# Nanobody substitutions against a DUF434 domain-containing protein

The target was a DUF434 domain-containing protein from Methylococcaceae.

Target sequence: MHLNDQALFSGEPLLRLRDAVYEFCWLLNRGYARHSVMQLVGDHHQLVKRQRLAISRAACSNTSRELRKTTCLQIEQIKDRQLVIDGFNLIISVETAMAGGLLLRCCDGCIRDIAGIHGTYRLVHETRQAIELIGNVLQAFSPASVLWLFDKPVSNSGRLAEMVRDIATVHHWNWQAELIDNPDQVIRNSGKVAITSDSAILDGGVQWVNLGAYLTTNHFHESWLIDFSDVLNEPE

Starting nanobody, numbered sequentially: QLQLVESGGGLVQAGGSMRLSCAASGSIIGKIMGWHRQAPGKQRELVAAIGDRVTVYDDSVKGRFTISRDNTKNTVYLQMNSLKVEDTAVYYCARPKLSRDAAIYWGQGTQVTVSS

Folding the sequences together gives this model.
Amino acid sequence: MHLNDQALFSGEPLLRLRDAVYEFCWLLNRGYARHSVMQLVGDHHQLVKRQRLAISRAACSNTSRELRKTTCLQIEQIKDRQLVIDGFNLIISVETAMAGGLLLRCCDGCIRDIAGIHGTYRLVHETRQAIELIGNVLQAFSPASVLWLFDKPVSNSGRLAEMVRDIATVHHWNWQAELIDNPDQVIRNSGKVAITSDSAILDGGVQWVNLGAYLTTNHFHESWLIDFSDVLNEPE
Amino acid sequence: QLQLVESGGGLVQAGGSMRLSCAASGSIIGKIMGWHRQAPGKQRELVAAIGDRVTVYDDSVKGRFTISRDNTKNTVYLQMNSLKVEDTAVYYCARPKLSRDAAIYWGQGTQVTVSS
């Protein structure tokens, strides 16, 4: 948990962030580039870097939201399907949920963290439990296979891939884990059902499952979840 | 209710300069203000926008155009330098209204024509 997150994401600051997300979405719909919108809205509300990151991850255009909605499968539809997992994207969000960290329900319905990696990742106490939970949930719906992709230059990617393989061996799950240089492009071109909340991947029109939302609804009832999905439905 | 009135357009030779003004009928303090343009047969596109302390520009005009504001006169300016024939368009002042019934307040536009 970031020491300042409670001050940044609760009370009056949260009310400003809800306005900021609305404005972000609205400007995106008017053809403003995302980096320009972040500068304009962040400046307008005097937001700090961490708050700017949050609203940028929460917001999307109506066009992107509708595309993502139409390509999203229900989790039951993964039966006999080949899945591909955006490894760091999913594991970090689940670890964040288990550790009581801040998560965002975004305008597109995705669950996103603001932990971020900048070429570094380290295994945490929750890492093995997160992978086992993901596996138990997915395997209950009988997918044909699961491919985990990890961005090769990220620290500890090899250790994480080995942990995934070890867990799969123990449970007899049909899993593979690979280190690659551009997982986003590979996922978009795979023809498989994607497990990710990464906007650029989803906007490629891939079929995907919103596993983050499924997990927060069915397994993480007490996570710290800030909901921006209703900012376009202005409250009184 | 808010009215935006553009002025300063006209005919200019390529390489020349021109300054557009947008007078607002009400306060622009704390508001995002912008300039858009629409060439014949094309969609209206963002040119530049200005917040309290930040300016943003479309890539096609960066380094050539400068947006500024005078809050005491409720006026927004667009200084256009090194004009190209491709800059020929009707230029519109804009103020987003960010609420549930969101809209953009648009001016009536001012024609800028750049001749070679």

All structures and binding changes described here were predicted by computation, and none was measured.

## Ala102Val

Predicted binding was greatly reduced relative to the starting nanobody, which remained the working design. Ala102, in the binder's CDR3 loop, had rested against target Trp26, but with valine the complex could not be modelled reliably. The position may have had too little room for a branched side chain.

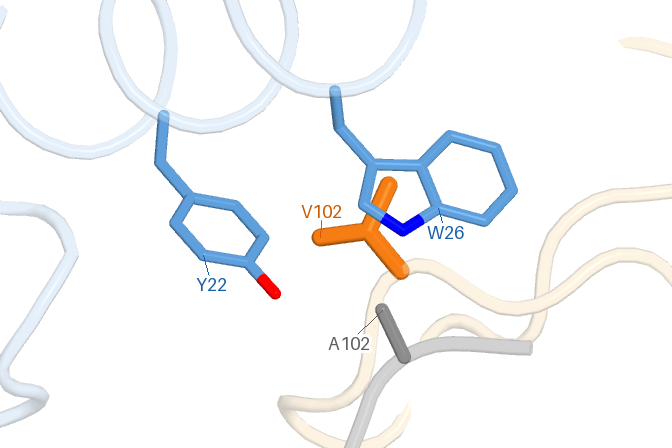
Ala102Val is overlaid on the earlier pose, with the old side chain in gray, the new one in orange, and target Tyr22 and Trp26 in blue. Dashes in these pictures mark polar contacts in a single prediction; the description keeps to bonds found in a majority of the models.

## Arg53Gln + Arg100Tyr + Ala102Trp

This candidate ranked far worse and was dropped. In CDR2, Arg53 had held target Asp43 through a salt bridge and hydrogen bonds. In CDR3, Arg100 had contacted target Glu234 and the backbone of target Leu232, while Ala102 had met target Trp26. No dependable pose emerged, so the loss of positive charge could not be separated from the added aromatic bulk.

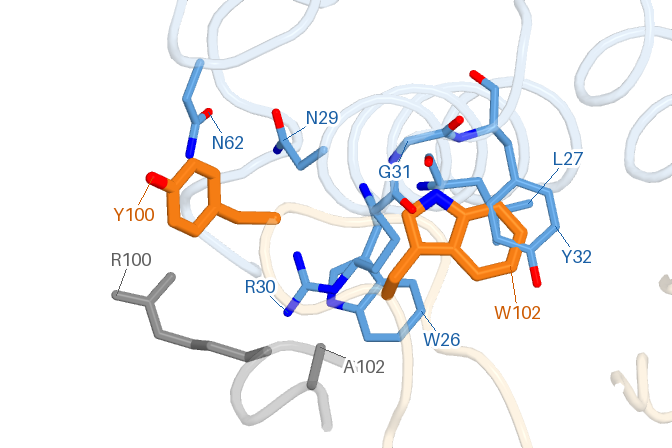
Arg100Tyr and Ala102Trp are overlaid on the earlier pose near target Trp26, Leu27, Arg30 and Tyr32.

## Ile32Ser + Val54His + Leu98Glu

The candidate scored far below the working design and was set aside. Ile32 in CDR1 had lain against target Leu40, Val54 in CDR2 against target Gln39, Leu40 and Asp43, and Leu98 in CDR3 against target Glu23 and Trp26. Making all three polar probably removed useful hydrophobic packing, although the new pose was too uncertain to show this.

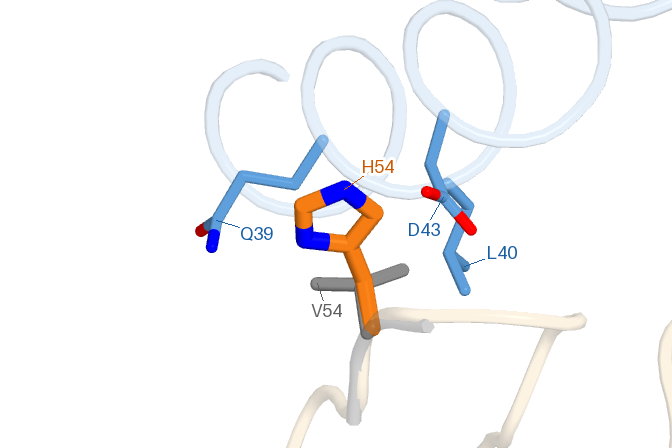
Val54His is overlaid on the earlier pose beside target Gln39, Leu40 and Asp43.

## Gly30Ser + Val54Tyr + Ala103Tyr

These substitutions were predicted to impair binding severely and were not kept. The backbone of Gly30 in CDR1 had hydrogen-bonded to target His44, Val54 had sat among target Gln39, Leu40 and Asp43, and Ala103 in CDR3 had only grazed target Trp26. Each replacement was larger, which suggested crowding, but there was no trustworthy pose in which to locate it.

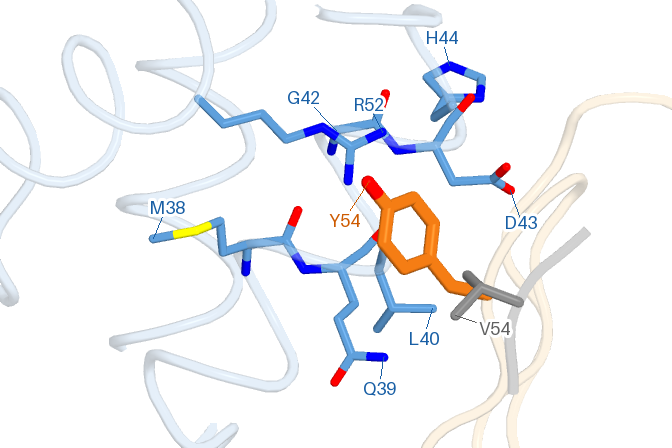
Val54Tyr is overlaid on the earlier pose among target residues including Gln39, Leu40, Asp43 and His44.

## Ser99Gly

Predicted binding was greatly improved, and this candidate became the working design. The backbone of Ser99 in CDR3 had hydrogen-bonded to target Tyr22, whereas that of Gly99 bonded to target Glu23. Binder Arg100 also gained a salt bridge with target Glu234, and binder Pro96 lost its packing against target Trp26. Glycine allows backbone angles that other residues disfavor, and it may have let the loop settle more comfortably against the target helix.

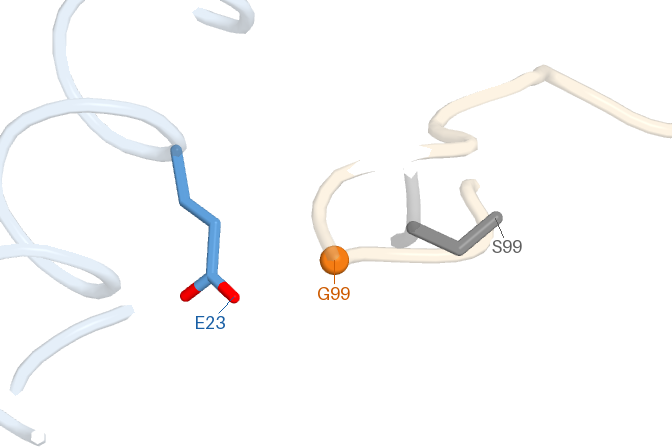
Ser99Gly is shown beside target Glu23, with the old binder overlaid on the new pose.

## Leu98Asp

The aspartate variant was a much poorer predicted binder, so Leu98 stayed. In the working design, this CDR3 leucine had nestled among target Glu23, Leu27 and His44. The variant could not be placed with confidence. A short acidic side chain would be expected to give up hydrophobic packing and bring a negative charge close to target Glu23.

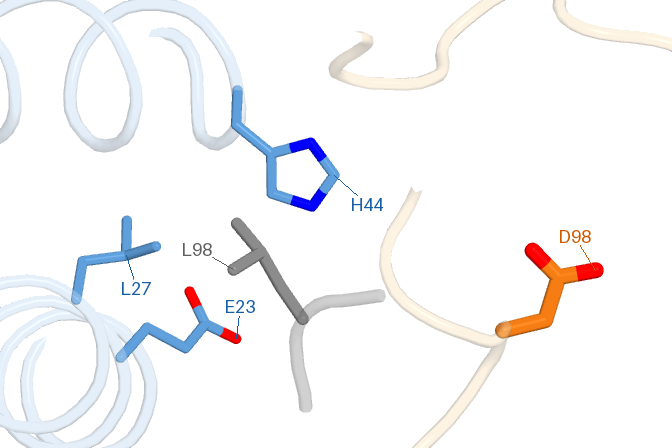
Leu98Asp is overlaid on the earlier pose with target Glu23, Leu27 and His44.

## Leu98Glu + Gly99Arg + Ala102Phe

This CDR3 combination ranked far worse and was discarded. It altered the leucine that met target Glu23, Leu27 and His44, the glycine bonded to target Glu23, and the alanine against target Trp26. No reliable complex was obtained. An acid at binder position 98 and a larger residue at 102 had each been costly alone, so either could have contributed, and the effect of Arg99 remained unknown.

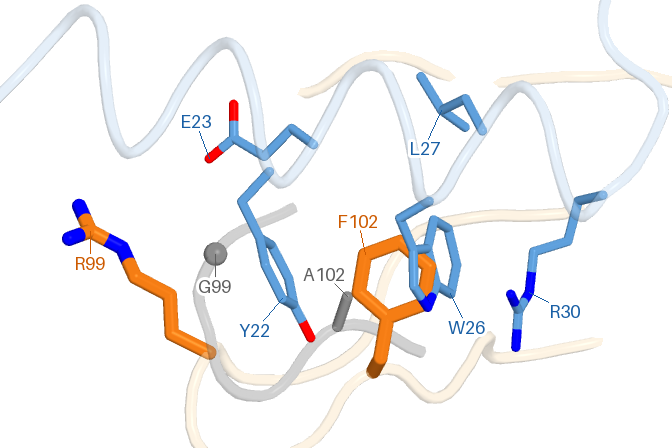
Ala102Phe and Gly99Arg are overlaid on the earlier pose near target Tyr22, Glu23, Trp26, Leu27 and Arg30.

## Gly51Thr + Pro96Trp + Ala102Gly

The candidate scored above the working design and replaced it. Gly51 in CDR2 had made only marginal contact with target Leu40 and Asp43, whereas threonine, with its hydroxyl and methyl groups, both hydrogen-bonded to and packed against that aspartate. In CDR3, Trp96 leaned on target Tyr32, which the proline had scarcely reached, while Gly102 gave up most of the alanine's contact with target Trp26.

Binder Ile104 also gained contact with target Tyr32. In exchange, binder Asp52 and Arg53 lost the hydrogen bonds from their backbones to target Asp43, and binder Val54 came off target Leu40. The net gain could not be assigned to any one substitution.

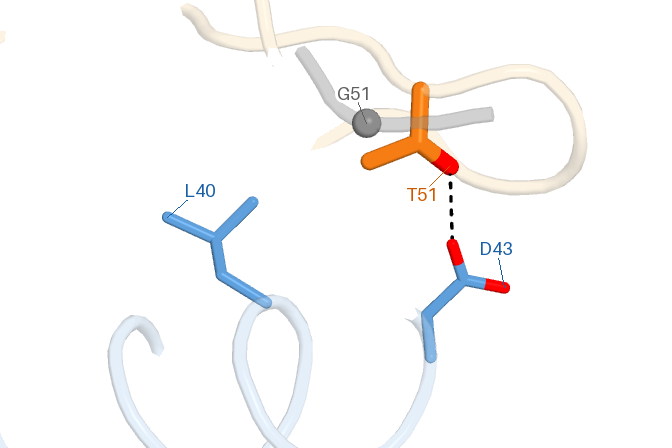
Gly51Thr is shown with target Leu40 and Asp43.

## Trp96Ile + Lys97Leu

The pair was predicted to improve binding, and both substitutions entered the working design. In CDR3, Ile96 kept the contact with target Tyr32 using a smaller hydrophobic side chain. Leu97, like the lysine before it, only brushed target Trp26. The clearest change was at neighboring binder Leu98, which gained packing against target Trp26, so the benefit may have come indirectly from a better-seated loop.

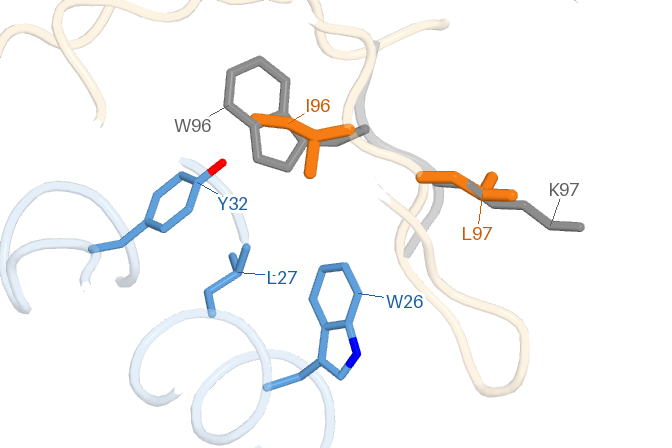
Trp96Ile and Lys97Leu are shown with target Trp26, Leu27 and Tyr32.

## Arg53Ser + Leu98Asn

Predicted binding was sharply reduced, and neither substitution was kept. Ser53 still hydrogen-bonded to target Asp43 but could not form the arginine's salt bridge. Asn98 made no stable contact where leucine had touched target Glu23, Trp26, Leu27 and His44, which suggested that even an uncharged polar residue suited this spot poorly.

The binder also shifted. Its His36, Ile96 and Ile104 all left target Tyr32, while its Ile32, Thr51 and Val54 picked up target His44, Leu40 and Gln39, respectively.

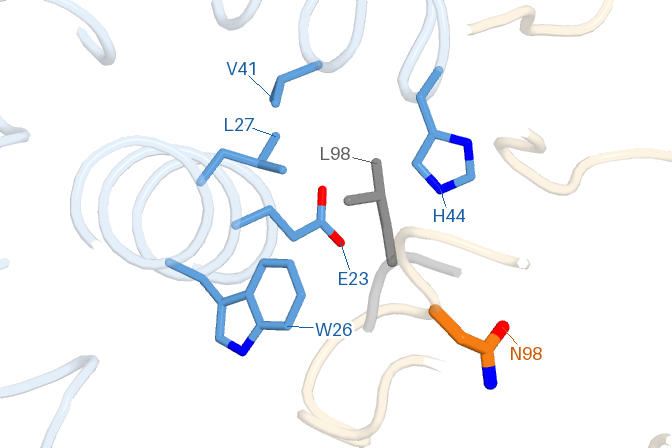
Leu98Asn is shown with target Glu23, Trp26, Leu27, Val41 and His44.

## Tyr57Arg

Predicted binding was essentially unchanged, and the working design kept Tyr57. This CDR2 residue had made a backbone hydrogen bond to target His35, whereas arginine found no consistent partner. The bond therefore appeared to contribute little.

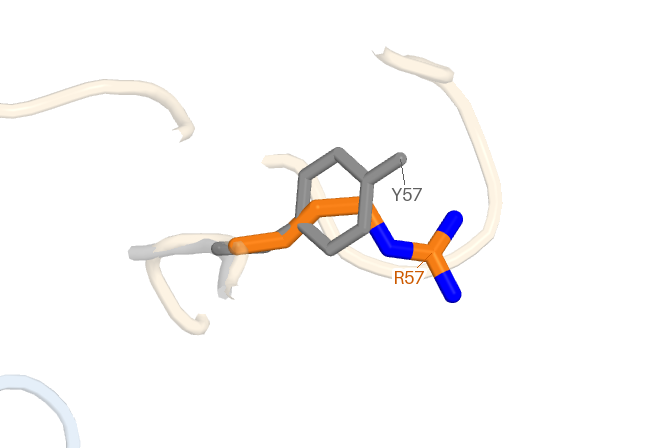
Tyr57Arg is shown with no target residue near enough to be drawn.

## Arg53Lys + Val56Leu

This CDR2 candidate ranked far worse and was not carried forward. Lysine kept the positive charge but lost the arginine's hold on target Asp43, only skimming target Gln46. Leu56 retained the valine's contacts with target Gln39 and Leu40 but not with target Ser36. Contacts also disappeared between binder Ala49, Thr51 and Ile96 and target Leu40, Asp43 and Tyr32, respectively, the second being a hydrogen bond. The longer leucine may have pushed the surfaces apart, though it was not tested alone.

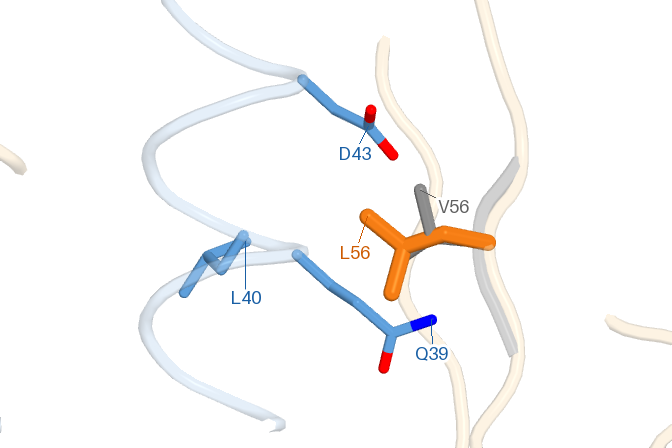
Val56Leu is shown with target Gln39, Leu40 and Asp43, with the old binder overlaid on the new pose.

## Val56Asn + Arg100Met

The result was a poorer predicted binder, and the working design stood. Polar Asn56 in CDR2 kept target Gln39 but lost target Ser36 and Leu40. In CDR3, Met100 lay against target Tyr22 and Glu234, whereas arginine had by then rested on target Pro235. Binder Arg53 gained target Gln46, and binder Leu98 lost target Trp26. Weaker hydrophobic packing was a plausible cause, with either substitution potentially responsible.

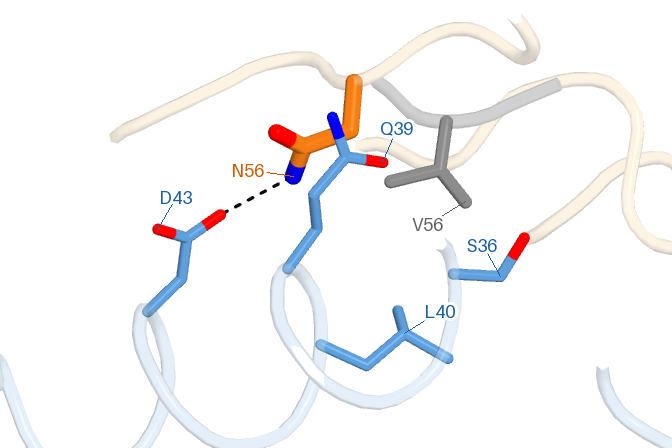
Val56Asn is shown with target Ser36, Gln39, Leu40 and Asp43.

## Arg53Lys + Tyr57Phe + Gly99Ser

The candidate scored about level with the working design and was not adopted. All three new residues made only glancing contacts, giving up the salt bridge to target Asp43 and the backbone hydrogen bonds to target His35 and Glu23. Binder His36 also lost its packing against target Tyr32.

Gains elsewhere may have compensated. Binder Leu98 reached target Val41 and formed a backbone hydrogen bond to target His44, and binder Arg100 formed a salt bridge with target Asp19. Neither Arg53 nor Gly99 was indispensable in this setting, which pointed toward Val56Leu as the likelier liability in Arg53Lys + Val56Leu.

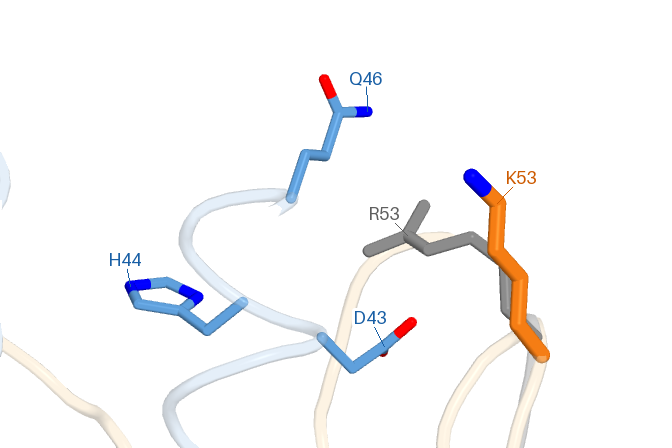
Arg53Lys is shown with target Asp43, His44 and Gln46.

## Thr55Ser

This substitution ranked about the same, so Thr55 was retained. The CDR2 threonine had hardly touched target Gln39, and serine made no lasting contact, consistent with a peripheral position. Framework His36 again lost its packing against target Tyr32 without an evident cost.

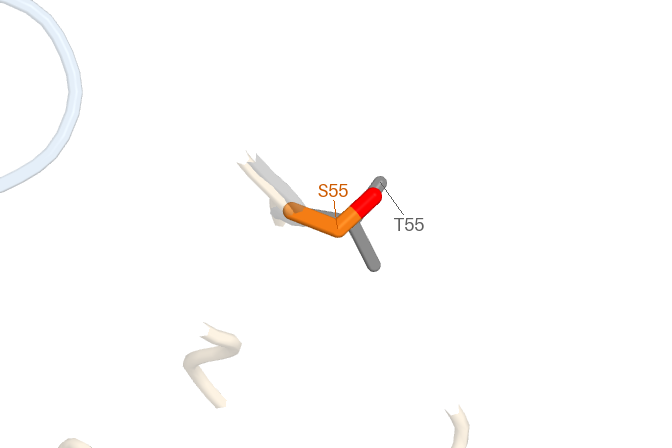
Thr55Ser is shown with no target residue within drawing distance.

## Gly102Tyr

Tyrosine was predicted to impair binding greatly, and Gly102 stayed. The glycine in CDR3 had only lightly touched target Trp26, while tyrosine packed against target Tyr22, Glu23 and Trp26. These added contacts did not explain the loss. Every candidate with a residue larger than alanine here had ranked far worse, however, which suggested crowding or strain in the loop.

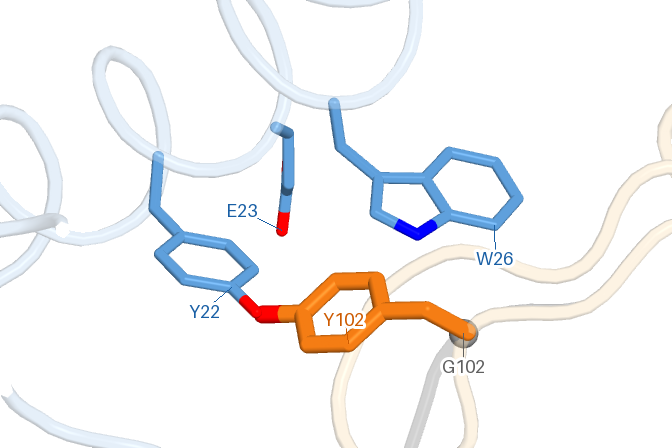
Gly102Tyr is shown with target Tyr22, Glu23 and Trp26.

## Gly51Thr + Pro96Ile + Lys97Leu + Ser99Gly + Ala102Gly

The best design overall was the working design reached with Trp96Ile + Lys97Leu. It differed from the start by these five substitutions, ranked far better, and had a confidently predicted interface.

Final sequence: QLQLVESGGGLVQAGGSMRLSCAASGSIIGKIMGWHRQAPGKQRELVAAITDRVTVYDDSVKGRFTISRDNTKNTVYLQMNSLKVEDTAVYYCARILLGRDGAIYWGQGTQVTVSS

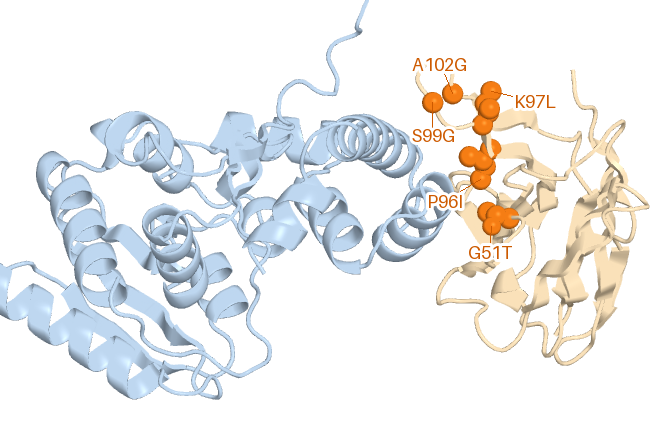
The whole final complex is shown with the target in pale blue, the binder in pale orange, and side chains that differ from the start as orange spheres.

## What the predictions favored

The predictions favored a hydrophobic CDR3 anchor, with Leu98 against target Glu23, Trp26, Leu27 and His44. Nearby, binder Ile96 and Ile104 joined framework His36 and Leu46 around target Tyr32, although the histidine's packing seemed dispensable. Small residues suited two other loop positions: glycine or alanine at 102, and glycine at 99, where serine was tolerated in one combination.

In CDR2, the favored arrangement placed compact Ala49 and Val56 against target Leu40. Target Asp43 was met by hydrogen-bonding Thr51, positively charged Arg53 and nonpolar Val54. Binder positions 55 and 57 tolerated the replacements tried.

The clearest things to avoid were an acidic residue at binder position 98 and anything larger than alanine at 102. Asparagine at 98 and larger or polar residues at 54 and 56 also accompanied poorer predicted binding, although they were tested only in combinations.